Antibody variants against a DUF5640 domain-containing protein

The starting design is an antibody Fv set against a DUF5640 domain-containing protein from Flavobacteriales. Its light chain lies mainly along a helix near the target's N-terminus, while its heavy chain covers neighbouring strands and an acidic loop. All structures and effects on binding described here come from computation, not from experiment.

Target sequence: MRKTENQQIEHFIKSAEIDERFVGIWSGTDHGKFFKGETNSWLVHRKADGTMTVNFKTIHSDDRVTFSEDEGIWCAVGEDYYEFRESDEKADHYTYLFLSKDSIHFIINEELKEEEPYNFIDNRVFLD

Starting design: VH: QITLKESGPTLVKPTQTLTLTCTVSGFSLTTKSVHWIRQPPGKALEWLGVIGGSDDEDYNAAFMSRLTITKDNSKNQVVLTMNNMDPVDTATYYCARLPTLFLKNSYWGQGTLVTVSS VL: DIQMTQSPSSLSASVGDRVTITCKASQDIYFNLAWYQQKPGKAPKLLIYDADNRATGVPDRFSGSGYGTDFTFTISSLQPEDIATYFCQQRDFARRTFGQGTKLEIK

In silico complex, binder last:
């Protein structure tokens, strides 16, 4: 995606109707599969106003644990899911599939690669 | 309070590599971006590049062949490295937080003048 | 890269005058434009973000407008302390581009 087109997709994300199925608190992990020497897990809060927050926990190869926070905007349109995060100011494009109403499989939508594309499962976190 | 401060050499000879360090406080480099901007004396601001909280980098195309931005999150430092300096690279160099979708303000270092001459 | 063309490059006006500066983007940038004031020897100071919002503590005489490619910055009644160079800056995800600046002097 060209950087100018990325600016257009940011506007698109902000103007899209909210898909309520994604609203709520979700947790996930990369199971250490995609980033060398790291295992990442997260809590993401997708809000009904199209904003989101993410709390990351990273376990490093030396067993040191670090935490970070991020914020962003999100939308889902058809079979496509988009998010834009403050930390890198880039649009990420995924395709998604609900495995259940409380579990979503996301796969990065990028050019064909021979390796397993980045993917993860978000599981709904229940409060009360 | 958010602060940024540039440090490094003020005089560099042509062809040498410039290394400038931006020391930050009041925010976390793990989630927030830092930009480098320069301004030749009496001229316009030139955006050089950015390093994001997720370590993603982006550069002005005019400089990308000789410019690298790195950081050390634990030391609160962002480092600009620019190879093959030329007298036309004489400028005040700033590190800054610039407005984003979520930040509705800007924070700049005081700037450091780097002179490139024999 | 998105280019920002700012005009005029310099301007002289009297105290109390209405001053208008424009920026034109080479592509649609929606509302992703900021205006800065830079006084001699100082780093720039943000005045306007997202085309038409005043930053905290910025006097009401400063305003911005525009959407798409054509943007306008206005000082409604010029004050002596407004002597500065003014820059626009577009935001394209993490990338930024500054206009070449408008030097404002008071007669």
């Amino acid at each position: 995606m060209r950087k100018t087109e990325n600016q257009q997709i940011e506007h698109f994300i902000k103007s899209a109707e909210i898909d309520e199925r994604f609203v709520g608190i979700w947790s996930g992990t990369d199971h250490g599969k995609f980033f060398k020497g790291e295992t990442n897990s997260w809590l993401v809060h997708r809000k009904a106003d199209g904003t989101m927050t993410v709390n990351f926990k990273t376990i490093h190869s030396d067993d040191r644990v670090t935490f970070s926070e991020d914020e962003g905007i999100w939308c889902a349109v058809g079979e496509d899911y988009y998010e834009f995060r403050e930390s890198d100011e880039k649009a990420d494009h995924y395709t998604y599939l609900f495995l259940s109403k409380d579990s979503i499989h996301f796969i990065i939508n990028e050019e064909l690669k021979e390796e397993e594309p980045y993917n993860f499962i978000d599981n709904r976190v229940f409060l009360d | 309070q958010i602060t940024l401060k540039e440090s490094g050499p003020t005089l560099v000879k042509p062809t040498q590599t410039l290394t400038l360090t931006c020391t930050v406080s009041g925010f976390s480099l793990t989630t927030k971006s830092v930009h480098w901007i320069r301004q030749p004396p009496g001229k316009a601001l030139e955006w050089l590049g950015v390093i994001g909280g997720s370590d993603d980098e982006d550069y002005n195309a005019a400089f990308m062949s000789r410019l690298t931005i790195t950081k050390d999150n634990s030391k609160n430092q962002v480092v600009l490295t620019m190879n093959n300096m030329d007298p036309v690279d004489t400028a005040t160099y700033y590190c800054a937080r610039l407005p984003t979708l979520f930040l509705k303000n800007s924070y700049w270092g005081q700037g450091t003048l780097v002179t490139v001459s024999s | 890269d998105i280019q920002m063309t700012q005009s005029p490059s310099s301007l002289s006006a009297s105290v109390g005058d209405r001053v208008t500066i424009t920026c034109k983007a080479s592509q649609d940038i929606y509302f992703n434009l900021a205006w800065y004031q830079q006084k001699p020897g100082k780093a720039p100071k943000l005045l306007i973000y997202d085309a038409d919002n005043r930053a905290t503590g910025v006097p009401d005489r400063f305003s911005g407008s525009g959407y798409g490619t054509d943007f306008t910055f206005t000082i409604s009644s010029l004050q002596p302390e407004d002597i500065a160079t003014y820059f626009c800056q577009q935001r394209d995800f993490a990338r930024r581009t500054f206009g070449q600046g408008t030097k404002l002097e008071i007669k």

The prefixes H: and L: mark heavy- and light-chain residues, and unprefixed residues belong to the target. Numbering runs sequentially along each chain, without an antibody scheme.

In CDR-H3, H:Leu101 rests against Lys14, Ile73 and Phe84. Salt bridges join H:Lys32 to Glu71, H:Arg97 to Glu86, L:Arg91 to Glu10 and L:Arg96 to Glu89.

1. The first mutant carries H:Ser33His in CDR-H1, where the serine just grazes Glu89. Predicted affinity is lower, and the starting design is retained. The histidine cannot be placed reliably, so contacts do not explain the loss, although its ring may need more room than the site offers.

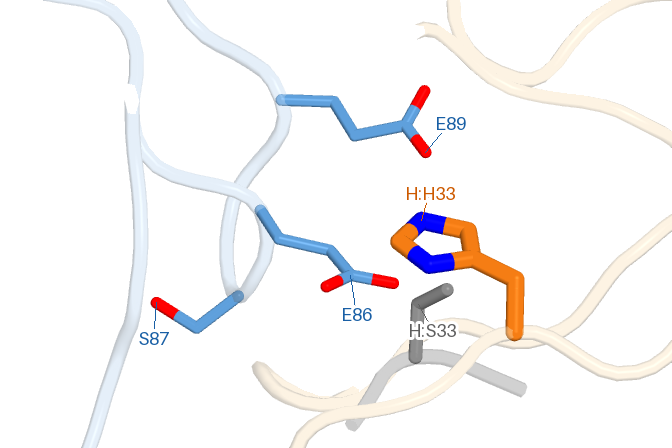
H:Ser33His near Glu86, Ser87 and Glu89, with the old side chain gray, the new one orange and target residues blue. The close-ups each come from a single predicted structure, whose polar contacts are dashed; the text goes by what most predictions agree on, which may be fewer bonds.

2. H:Gly52Leu adds a side chain in CDR-H2, where the glycine makes only faint contact with Ser87. The edit is predicted to strengthen binding, and this mutant becomes the best design so far. The leucine lies against Asp88 and Glu89, and H:Ser54 also meets Asp88, though the salt bridge from L:Arg96 to Glu89 is lost. Filling space beside the acidic loop probably outweighs that loss.

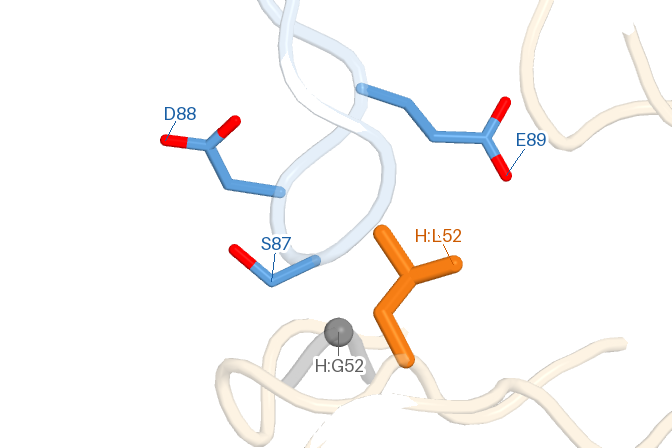
H:Gly52Leu with target residues Ser87, Asp88 and Glu89.

3. L:Ala94Asn alters a CDR-L3 residue whose backbone hydrogen-bonds to Glu89. Predicted affinity is much lower than for the best design so far, so alanine stays. No dependable geometry emerges for the asparagine. One possibility is that a larger, polar side chain disturbs the backbone's approach to Glu89.

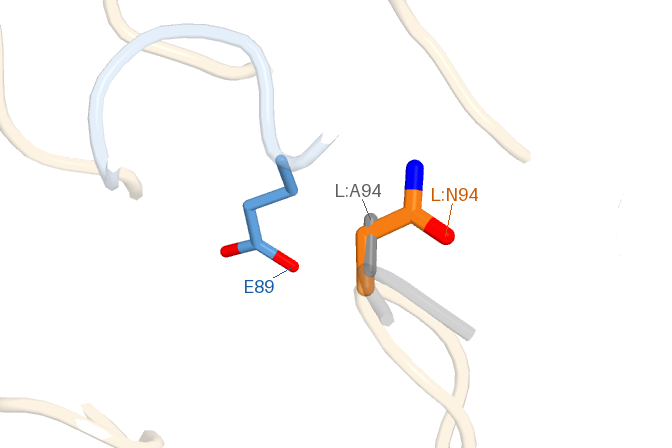
L:Ala94Asn beside target residue Glu89.

4. H:Ser54Arg replaces a CDR-H2 serine that touches Asp88 and hydrogen-bonds to the Ser87 backbone through both its hydroxyl and its own backbone. The edit is predicted to weaken binding and is dropped. Arginine keeps only the bond between backbones. Despite the acidic surroundings, positive charge apparently does not make up for the close fit of serine.

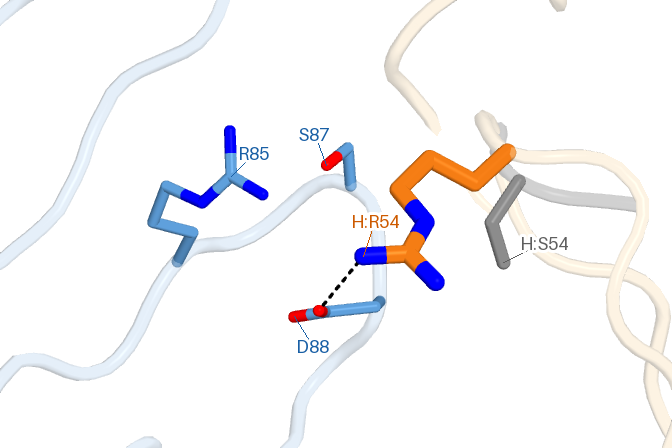
H:Ser54Arg with target residues Arg85, Ser87 and Asp88.

5. L:Asn32Ile changes a CDR-L1 residue that scarcely reaches Gln7 and Glu10 on the helix. Predicted affinity is much higher, and the edit joins H:Gly52Leu in the best design so far. Isoleucine settles against both helix residues, probably covering the nonpolar stretches of their side chains. Elsewhere, H:Ser33 gains a hydrogen bond to Glu89, and H:Thr100 bonds to Glu86 and meets Phe84. The H:Ser54 hydroxyl loses its bond to Ser87, and H:Phe102 loses contact with Arg85.

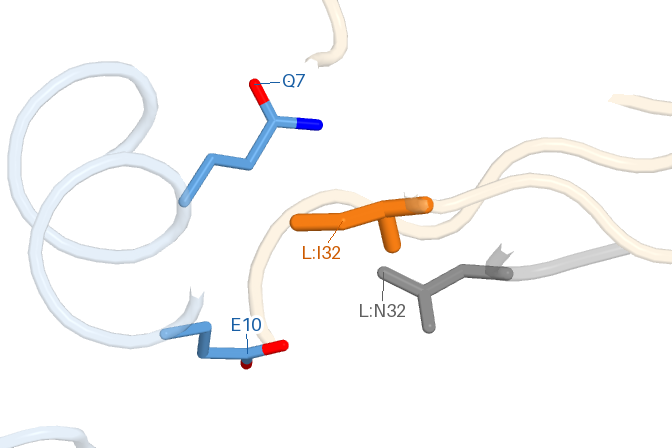
L:Asn32Ile with target residues Gln7 and Glu10.

6. L:Phe93Gly removes a CDR-L3 ring that lies against Asn6, Glu89 and Lys90. Predicted affinity is essentially unchanged, and the edit is not adopted. Glycine only brushes Asn6 and Glu89, but L:Ile29 now meets Gln7 and H:Ser54 regains its hydroxyl bond to Ser87. Either the ring contributes little or these gains offset its removal.

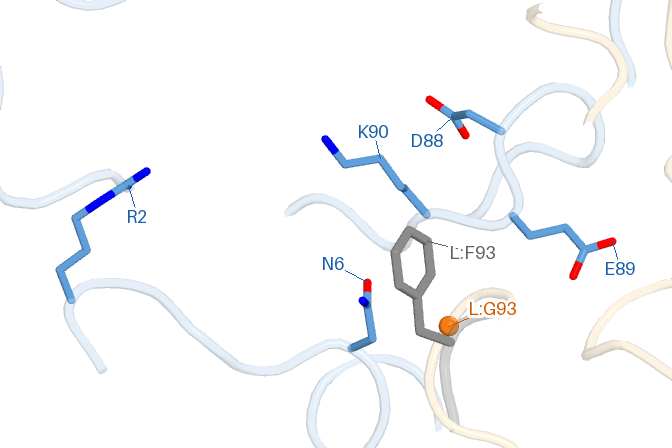
L:Phe93Gly with target residues including Asn6, Glu89 and Lys90.

7. H:Phe102Leu edits a CDR-H3 residue that covers Glu71, Gly72, Ile73, Phe84 and Glu86. Binding is predicted to stay about the same, and the best design so far stands. Leucine still reaches Glu71, Ile73 and Glu86, while H:Lys32 trades a salt bridge with Glu86 for simple contact. A smaller hydrophobic side chain seems sufficient here.

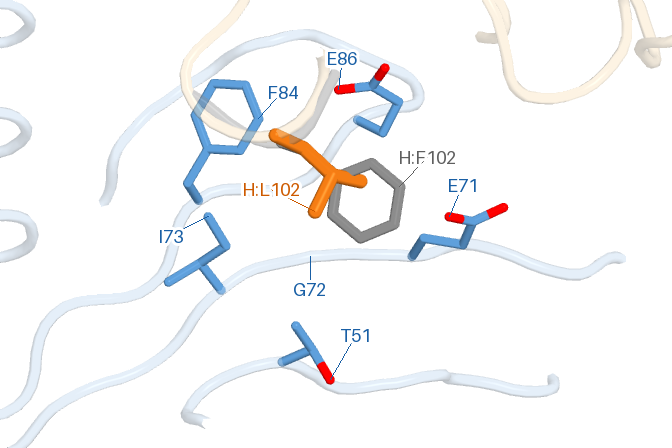
H:Phe102Leu with target residues including Glu71, Ile73, Phe84 and Glu86.

8. H:Leu101Arg puts a charge where leucine nestles among Glu10, Ile13, Ile73 and Phe84, between helix and strands. This is predicted to weaken binding greatly, and leucine is kept. The arginine's position is uncertain, but burying a long, charged group in this largely hydrophobic patch is probably costly, even with Glu10 nearby.

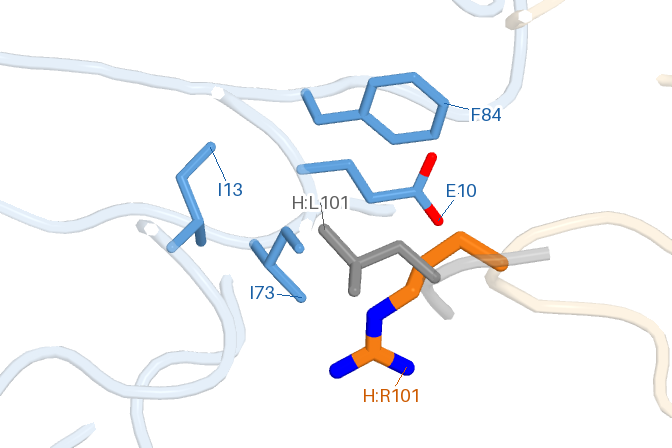
H:Leu101Arg with target residues Glu10, Ile13, Ile73 and Phe84.

9. H:Ser54Tyr replaces the serine that, in the best design so far, touches Asp88 and shares a backbone hydrogen bond with Ser87. Predicted affinity is far lower, and serine remains. The backbone bond survives and L:Phe93 gains contact with Phe84, but tyrosine misses Asp88. In addition, H:Ser33 loses its bond to Glu89, and H:Thr100 leaves Phe84 and Glu89. Together with the arginine mutant, this suggests that bulky side chains fit poorly here.

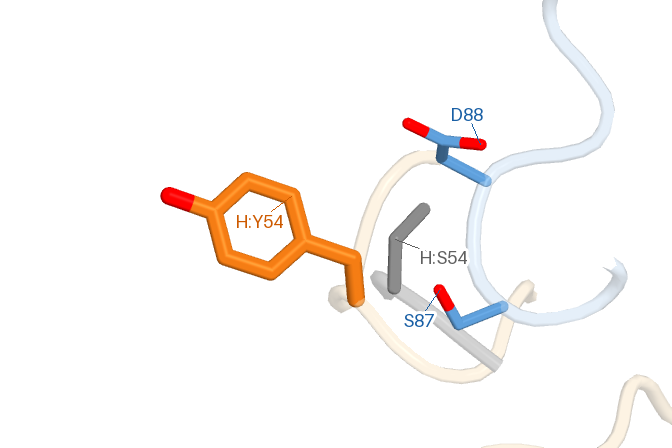
H:Ser54Tyr with target residues Ser87 and Asp88.

10. H:Gly53Thr changes the adjacent glycine, whose backbone also hydrogen-bonds to that of Ser87. The mutant has much lower predicted affinity and is set aside. Its structure is too uncertain to interpret, but a branched side chain could hinder the close approach or backbone shape that glycine allows.

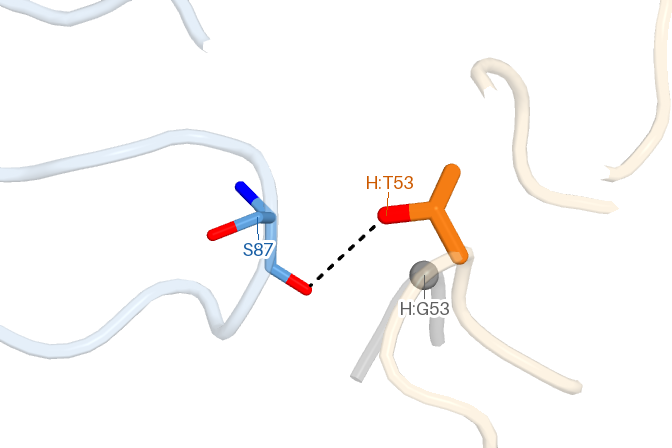
H:Gly53Thr beside target residue Ser87.

11. H:Ser33Tyr + H:Leu103Phe + L:Ala94Leu enlarges three side chains at once. Beforehand, H:Ser33 hydrogen-bonds to Glu89, while H:Leu103 in CDR-H3 skims Glu86 and L:Ala94 skims Glu89. The combination is predicted to weaken binding sharply, and none of it is carried forward. The new residues have no trustworthy placement, and no single edit can be blamed. Crowding around Glu89 would be consistent with the earlier results at H:Ser33 and L:Ala94.

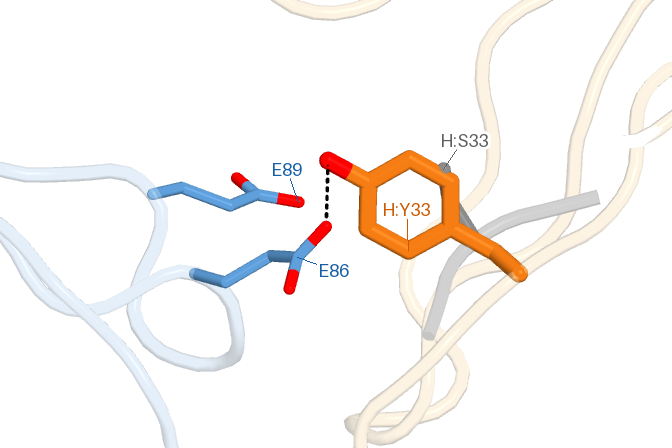
H:Ser33Tyr with target residues Glu86 and Glu89.

12. L:Tyr30Gly removes a CDR-L1 ring that rests along Gln7, Gln8 and His11. Predicted affinity hardly moves, and tyrosine is retained. Glycine makes no lasting contact, and L:Ile32 loses Gln7, H:Thr100 loses Glu89 and H:Phe102 loses Ile73. Meanwhile L:Phe93 reaches Glu5 and the H:Ser54 hydroxyl bonds to Ser87. The ring appears dispensable, though the contacts do not clearly show why.

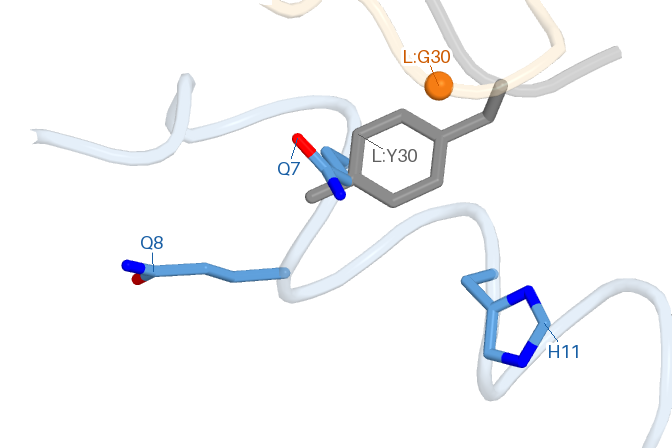
L:Tyr30Gly with target residues Gln7, Gln8 and His11.

13. L:Phe93Asn substitutes an amide for the ring that contacts Asn6, Glu89 and Lys90. Predicted affinity is lower, so the edit is discarded. Asparagine touches and hydrogen-bonds to Asn6 only, while H:Lys32 gains contact with Glu86 and L:Ile29 with Gln7. Because glycine is tolerated here, loss of the ring is an unlikely explanation by itself. Stripping water from the amide may cost more than its hydrogen bond returns.

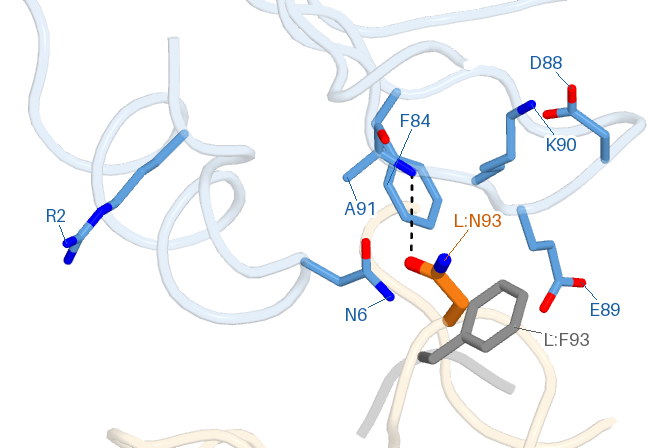
L:Phe93Asn with target residues including Asn6, Phe84, Glu89 and Lys90.

14. H:Asp58His + H:Phe102Leu + L:Phe93Gly combines two earlier edits with one at a CDR-H2 aspartate that has no stable target contact. H:Phe102 covers Glu71, Gly72, Ile73, Phe84 and Glu86, and L:Phe93 touches Asn6, Glu89 and Lys90. Together the edits are predicted to strengthen binding, and all are kept. Leucine holds the same partners as the ring it replaces, glycine only grazes Asn6 and Glu89, and histidine also lacks a stable contact. H:Lys32 now leans on Glu86, L:Ile29 meets Gln7, and the H:Ser54 hydroxyl bonds to Ser87. Removing a negative charge may suit this acidic target, but H:Asp58His is not tested alone, so the gain belongs to the combination.

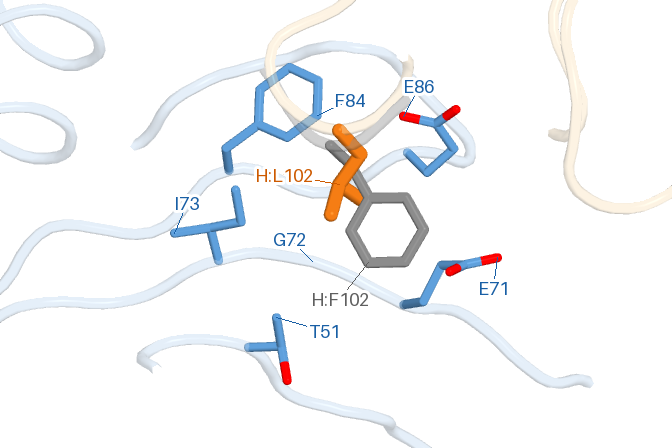
H:Phe102Leu with target residues including Glu71, Gly72, Ile73, Phe84 and Glu86.

The best design overall is H:Gly52Leu + H:Asp58His + H:Phe102Leu + L:Asn32Ile + L:Phe93Gly. Its predicted affinity is much higher than that of the starting design, and its interface is modelled with confidence.

Final design: VH: QITLKESGPTLVKPTQTLTLTCTVSGFSLTTKSVHWIRQPPGKALEWLGVILGSDDEHYNAAFMSRLTITKDNSKNQVVLTMNNMDPVDTATYYCARLPTLLLKNSYWGQGTLVTVSS VL: DIQMTQSPSSLSASVGDRVTITCKASQDIYFILAWYQQKPGKAPKLLIYDADNRATGVPDRFSGSGYGTDFTFTISSLQPEDIATYFCQQRDGARRTFGQGTKLEIK

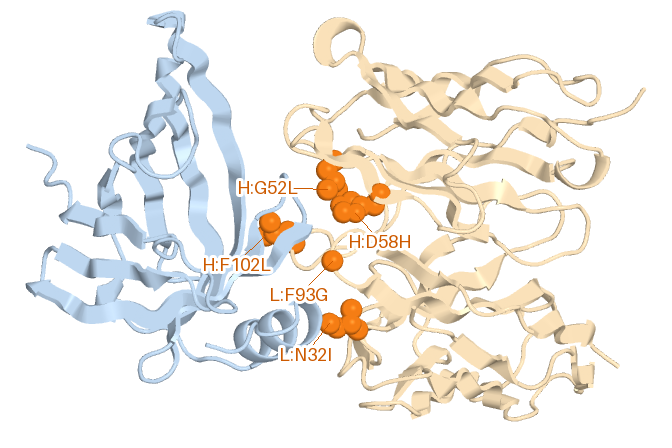
The final complex, with the target pale blue, the binder pale orange and side chains that differ from the start shown as orange spheres.

Against this target, the predictions favor aliphatic side chains at the main contact points: L:Ile32 on Gln7 and Glu10, H:Leu52 on Asp88 and Glu89, and H:Leu101 among Ile13, Ile73 and Phe84. Either leucine or phenylalanine serves at H:102. Around these, H:Lys32, H:Arg97, L:Arg91 and L:Arg96 pair with target glutamates, although no mutant tests them.

Along Ser87 to Glu89, the predictions favor keeping H:Ser33, H:Gly53, H:Ser54 and L:Ala94 small, probably to allow close hydrogen bonding. The rings at L:30 and L:93 can each be removed at little predicted cost. The edits to avoid are added bulk at those small positions, arginine at H:101 and asparagine at L:93.